The target was bis(5'-nucleosyl)-tetraphosphatase (asymmetrical) from Candidatus Bipolaricaulota.

Target sequence: MPDERASGVILFRTTPAGRHYLIIKNRIGGHWGFPKGRLEPGEDELQAALREVREEVRITRLNLRPEFRERLAYRFVRDREVVNKEVTLFLAATDEEGIAEGSEIMALEWLPLPQALARLTYPEQRTALLRADAFLQALPRAEG

Starting minibinder: MSEAGKKLKQMVLDLAEKLQKDPFKPINEAIDFAREEGMSKETLEFLKKIRDNYFKVSDVLINWLISQ

Co-folded model of the target and the binder:
Amino acid sequence: MPDERASGVILFRTTPAGRHYLIIKNRIGGHWGFPKGRLEPGEDELQAALREVREEVRITRLNLRPEFRERLAYRFVRDREVVNKEVTLFLAATDEEGIAEGSEIMALEWLPLPQALARLTYPEQRTALLRADAFLQALPRAEG
Amino acid sequence: MSEAGKKLKQMVLDLAEKLQKDPFKPINEAIDFAREEGMSKETLEFLKKIRDNYFKVSDVLINWLISQ
Repeated sequence: MPDERASGVILFRTTPAGRHYLIIKNRIGGHWGFPKGRLEPGEDELQAALREVREEVRITRLNLRPEFRERLAYRFVRDREVVNKEVTLFLAATDEEGIAEGSEIMALEWLPLPQALARLTYPEQRTALLRADAFLQALPRAEG
Repeated sequence: MSEAGKKLKQMVLDLAEKLQKDPFKPINEAIDFAREEGMSKETLEFLKKIRDNYFKVSDVLINWLISQ
């Protein structure tokens, strides 16, 4: 079992210029990533992911892709202990722009895949984004 | 473990915690600044390499700590 569990969402939307992904800048480390946060007591991973998206970027209307789920593992030191952290990322469409809200988020940007990959700080999150994009490319086209 | 071993482990824990905080934010800010100012690809790659070395050093420290 990990010492700490977190959950978040890779958010996308399709524009006339193509698919764009939401990337946020965290205040504490100044790193760019996806909206995510720790599970609270009684939450499952999806509940936590949806709550964090609402709290951090004010996005509440999502079209979840339930077949996609990516798990990441990190190790870091906090309070003189090594902490093992597991992050679960879901994938969802939204037409909402979002806003950087709350004390932990400095900025947000909607970026096409190459720019999003270049902006993401952590290699594991870049890998997760590549897998999400491949998943979306493999989906059947929507009928008009 | 010896008392000296316990003290060294604490010193390495303190180093690992400082590394993930003190230099990490400034390098991320430098990368953002260089990108926003349109600096060369070589400059951006240099800064990203420095950040990647922080990740590598952090991994080495944590692997050693786990092994103790």

Every structure and effect described here came from computational prediction, and none was measured.

## Round 1: I66E

Ile66, on the binder's second helix, packed against Arg75 and Val82 on the target's strands. With I66E in place, the binder was predicted to bind better, and this became the parent sequence.

Glu66 gave up Val82 but stayed against Arg75 and formed a salt bridge with it. Binder Asp59 also paired with Arg75, and binder Phe55 reached target Pro123. An acid probably suited this arginine because it offered charge complementarity as well as packing.

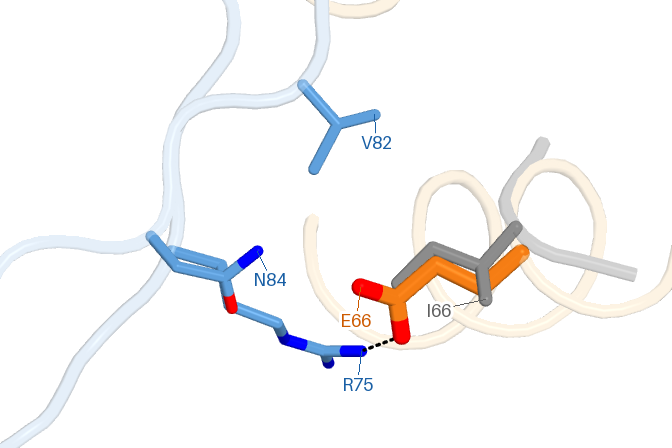
I66E is shown with target Arg75, Val82 and Asn84, with the old side chain gray, the new one orange and target residues blue. Here and below, any dashes link polar atoms that lie close in one sampled model; the text follows the consensus of the predictions, so the two can differ.

## Round 2: F55H

Phe55, on the second helix, rested on target Tyr122 and Pro123. In a word, the prediction for F55H was worse, so the parent was kept.

His55 still touched Tyr122 but missed Pro123, and the salt bridge from binder Asp59 to target Arg75 disappeared. The smaller, more polar ring likely covered this nonpolar patch less well.

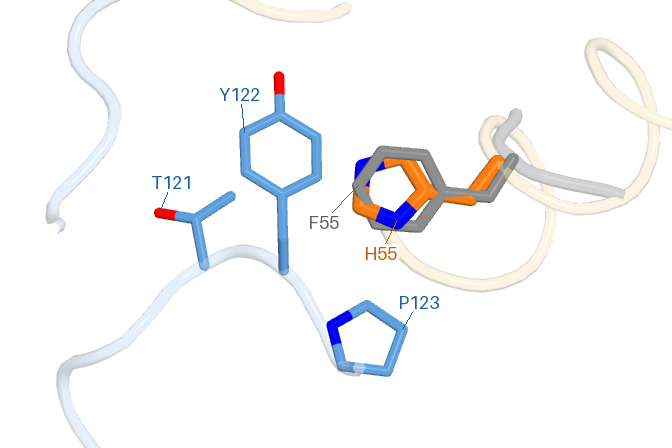
F55H is shown with target Thr121, Tyr122 and Pro123.

## Round 3: Q20E/E29K/D32P/K48M

Binder Gln20 packed on target Phe76 and Val77 and hydrogen-bonded to the Val77 backbone, while Glu29 had no stable contact. Binder Asp32 formed a salt bridge with target Lys25 and both packed against and hydrogen-bonded to Trp32. Binder Lys48 hydrogen-bonded to the backbone of target Ala118. Our calculations indicated that the combination strongly disfavored complex formation, and it was dropped.

The binder could no longer be placed reliably. Proline may have disrupted the first helix while removing the Asp32 interactions, but no single substitution could be blamed.

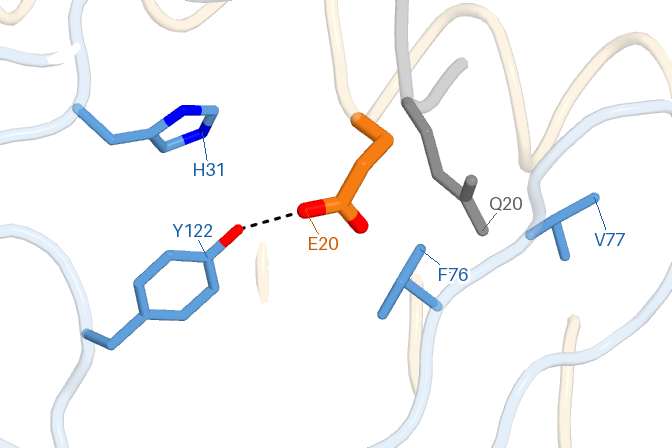
Q20E is shown with target His31, Phe76, Val77 and Tyr122.

## Round 4: Q10L

Gln10, on the first helix, only grazed target Arg80. The Q10L binder was predicted to bind about as well as the parent, which stayed in place.

Leu10 also just brushed Arg80. With so little contact either way, polarity seemed to matter little here.

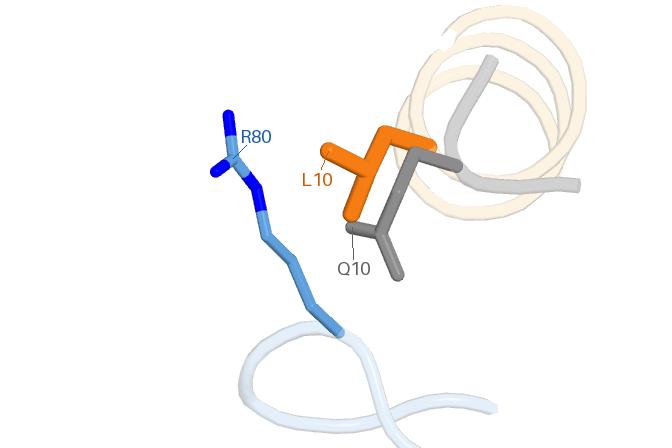
Q10L is shown with target Arg80.

## Round 5: S58M

Ser58, on the second helix, made no consistent contact with the target. The computed verdict on S58M was better, and it joined I66E in the parent sequence.

Met58 had no consistent contact either, although binder Phe24 gained packing against target Gly29 and His31. Methionine might have steadied the helices and so positioned Phe24, but its own contacts did not explain the gain.

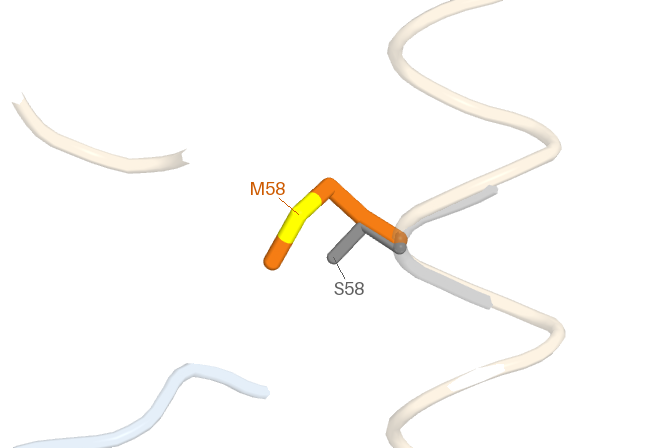
S58M is shown with no target residue close enough to be drawn.

## Round 6: R35L

Arg35, on the first helix, packed against target Arg119 despite their shared positive charge. Our calculations indicated that R35L disfavored complex formation, so it was not kept.

Leu35 packed on target Ala118 and Arg119, but binder Lys48 lost its hydrogen bond to the Ala118 backbone. That loss may have outweighed any relief from repulsion.

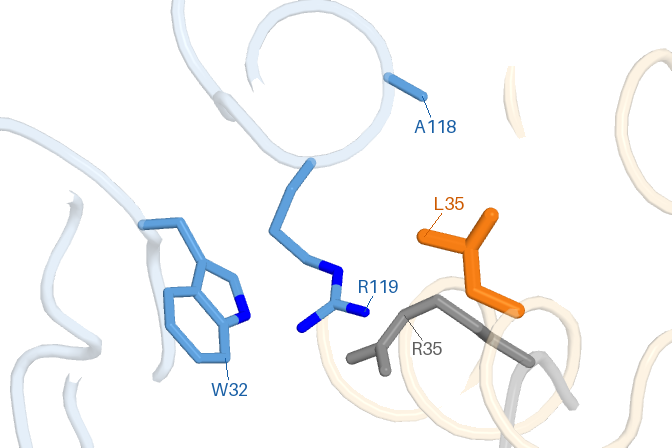
R35L is shown with target Trp32, Ala118 and Arg119.

## Round 7: F55N

The parent's Phe55 lay against target Tyr122 and Pro123. With F55N, the binder was predicted to bind far worse, and phenylalanine stayed.

Asn55 made no lasting contact. The decline from phenylalanine through histidine to asparagine suggested that this patch needed a large, nonpolar surface.

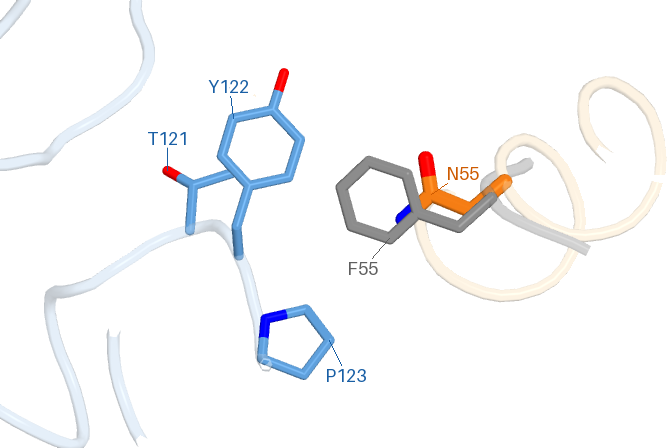
F55N is shown with target Thr121, Tyr122 and Pro123.

## Round 8: D32L

Asp32, on the first helix, paired with target Lys25 and met target Trp32 through packing and a hydrogen bond. The prediction for D32L came out far worse, leaving the parent unchanged.

No dependable binding pose emerged. Leucine can form neither a salt bridge nor a side-chain hydrogen bond, so the aspartate had probably served as a polar anchor.

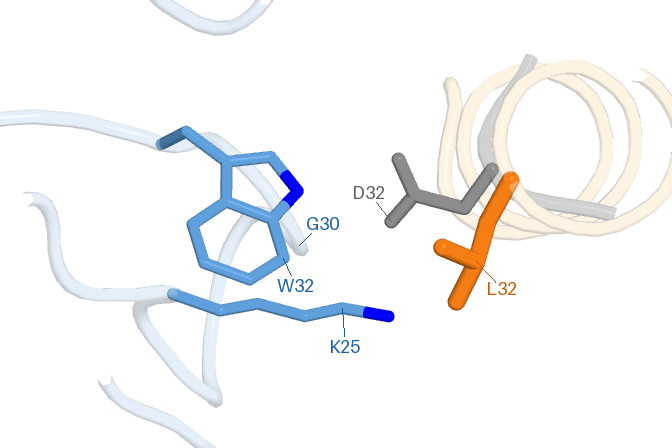
D32L is laid onto the earlier design's pose, with target Lys25, Gly30 and Trp32.

## Round 9: D14N/F24W/N28K/R51L

Binder Asp14 formed a salt bridge with target Arg80, and binder Phe24 packed on target Gly29, His31, Thr121 and Tyr122. Binder Asn28 hydrogen-bonded to the target's Gly29 backbone and touched Gly30, while binder Arg51 lay on target Thr121, near Arg126. Our calculations weighed heavily against complex formation for this set, and it was discarded.

The model found no convincing placement. Larger side chains at 24 and 28 may have crowded the target's glycine-containing loop, though their effects could not be separated from the rest.

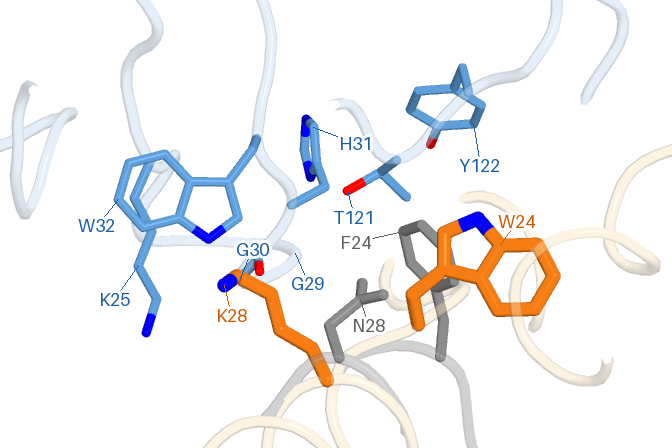
F24W and N28K are laid onto the earlier design's pose, with target Lys25, Gly29, Gly30, His31, Trp32, Thr121 and Tyr122.

## Round 10: E17W

Glu17, on the first helix, packed on target Val77 and Arg78 and hydrogen-bonded to the backbone of Asp79 and Arg80, close to the negative charge of Asp79. With E17W, predicted binding was about the same, and the parent was retained.

Trp17 kept only the packing on Val77. A broad nonpolar surface and relief from repulsion may have offset the lost hydrogen bonds.

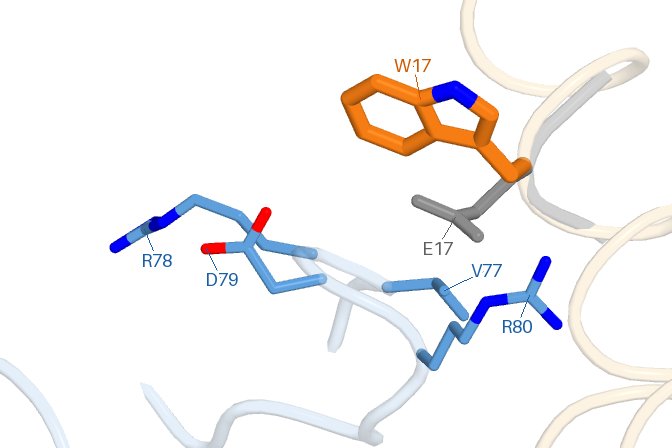
E17W is shown with target Val77, Arg78, Asp79 and Arg80.

## Round 11: E17N/K25N/I62F/E66K

Binder Glu17 contacted the target from Val77 to Arg80, and binder Lys25 hydrogen-bonded to the target's Arg27 backbone and touched Gly29. Binder Ile62 packed on target Arg75, Phe76 and Val82, while Glu66 packed on Val82 and Arg75 and formed a salt bridge with the latter. The computed result was far worse, so none of these substitutions was kept.

The pose became too uncertain to interpret. Lys66 would have put a positive charge beside target Arg75, a plausible contributor that was not tested alone.

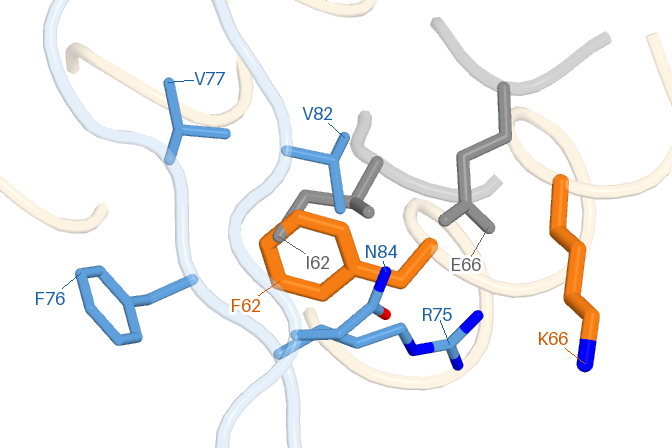
I62F and E66K are shown with target Arg75, Phe76, Val77, Val82 and Asn84.

## Round 12: R51Y

Arg51, on the second helix, packed on target Thr121 near the like-charged Arg126. Our calculations indicated that R51Y strongly disfavored complex formation, and arginine stayed.

Tyr51 still touched Thr121, but hydrogen bonds were lost from binder Gln10 to target Arg80 and from binder Lys25 to the target's Arg27 backbone. The rigid ring may have shifted the whole binder, although the local contacts did not account for so large a drop.

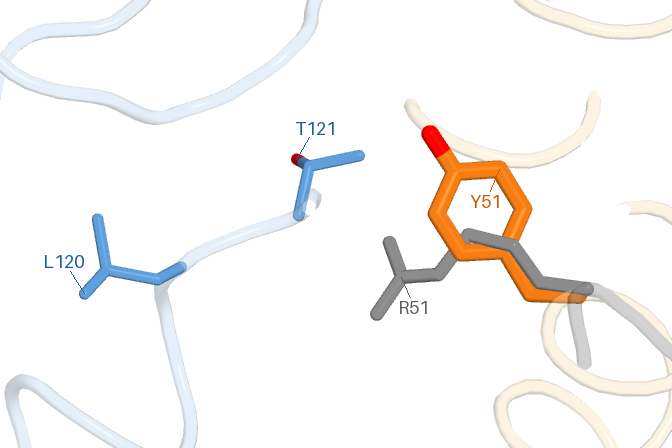
R51Y is shown with target Leu120 and Thr121.

## Round 13: D32E

The parent's Asp32 engaged target Lys25 and Trp32. With D32E, which lengthened the side chain by one methylene, the binder was predicted to bind far worse, and the parent stood.

Glu32 preserved the salt bridge and hydrogen bond but no longer packed on Trp32. Binder Lys25 traded its hydrogen bond to target Arg27 for a backbone one with Gly29, binder Asn28 bonded to the target's Gly30 backbone, and binder Leu13 lost target Glu81. The extra length probably displaced the first helix, suggesting that reach mattered as well as charge.

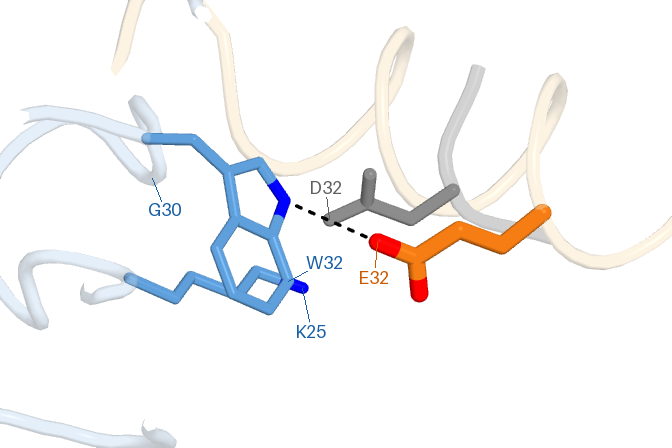
D32E is shown with target Lys25, Gly30 and Trp32.

## Round 14: E17D

Binder Glu17 lay on target Val77 and Arg78 and reached the backbone of Asp79 and Arg80. Summed up in a word, the prediction for E17D was worse, and it was set aside.

Asp17 scarcely reached Val77, and binder Gln20 lost its packing on target Phe76. Since tryptophan had been tolerated without the hydrogen bonds, the likelier problem was a side chain too short to cover Val77.

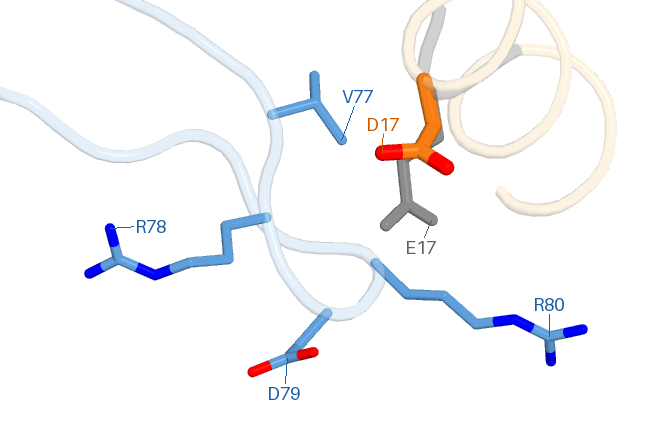
E17D is shown with target Val77, Arg78, Asp79 and Arg80.

## Round 15: D14Y

Asp14, on the first helix, formed a salt bridge with target Arg80. Our calculations indicated that D14Y was roughly neutral toward complex formation, so the parent was unchanged.

Tyr14 made only glancing contact with Arg80. Binder Glu17 lost its packing on target Arg78, while binder Glu29 gained a salt bridge with target Lys25. Either these changes balanced or the original salt bridge had contributed little.

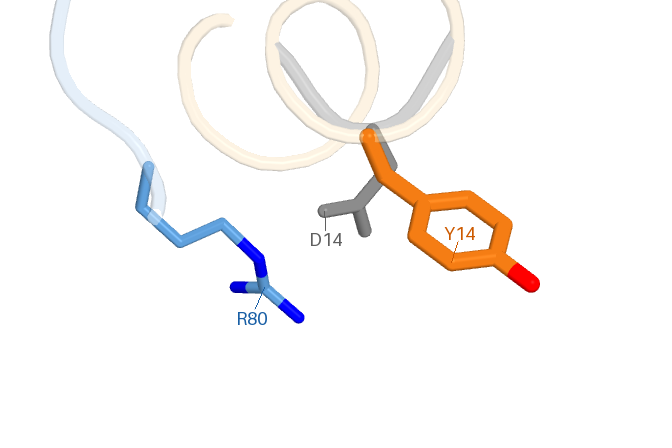
D14Y is shown with target Arg80.

## Round 16: Q10L/A16I/P23F/N63D

In the current parent, Gln10 hydrogen-bonded to target Arg80, Ala16 packed on target Val77, Pro23 had no regular contact, and Asn63 hydrogen-bonded to target Arg75. With all four substitutions, the binder was predicted to bind better, and it became the parent sequence.

Leu10 packed on Arg80, Ile16 stayed on Val77, Phe23 remained without a regular contact, and Asp63 formed a salt bridge with Arg75. Binder Glu29 paired with target Lys25, while binder Gln20 and Leu13 lost some packing. The added acid echoed round 1, and replacing proline may have helped the helix, but neither was isolated. Q10L alone had been neutral in an earlier parent.

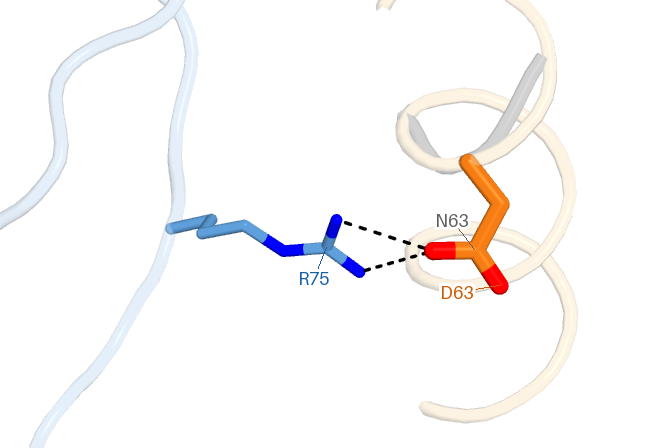
N63D is shown with target Arg75.

## The resulting design

The best design carried Q10L/A16I/P23F/S58M/N63D/I66E. It had a confidently modelled interface and was predicted to bind far better than the starting minibinder.

Final sequence: MSEAGKKLKLMVLDLIEKLQKDFFKPINEAIDFAREEGMSKETLEFLKKIRDNYFKVMDVLIDWLESQ

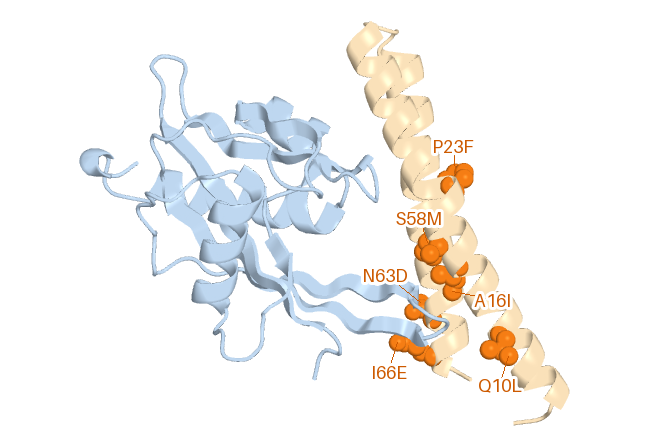
The whole final complex is shown with the target pale blue, the binder pale orange and the side chains that differ from the start as orange spheres.

## What the predictions favored

The predictions favored acids around target Arg75, supplied by binder Asp59, Asp63 and Glu66, with Ile62 and Leu65 packing on nearby target Val82. They favored aspartate specifically at binder position 32, facing target Lys25 and Trp32, and a large nonpolar ring at 55, over target Tyr122 and Pro123. Position 17 appeared to need enough length to cover target Val77, and methionine at 58 helped without a steady contact. Binder Phe24, Lys25 and Asn28 held the target loop around Gly29 in the model, though none was tested alone. Positions 10 and 14 tolerated the replacements tried.

The predictions argued against smaller polar residues at 55, leucine or glutamate at 32, and aspartate at 17. They also favored keeping binder Arg35 and Arg51: both sat near target arginines, yet replacing them with leucine and tyrosine, respectively, weakened predicted binding.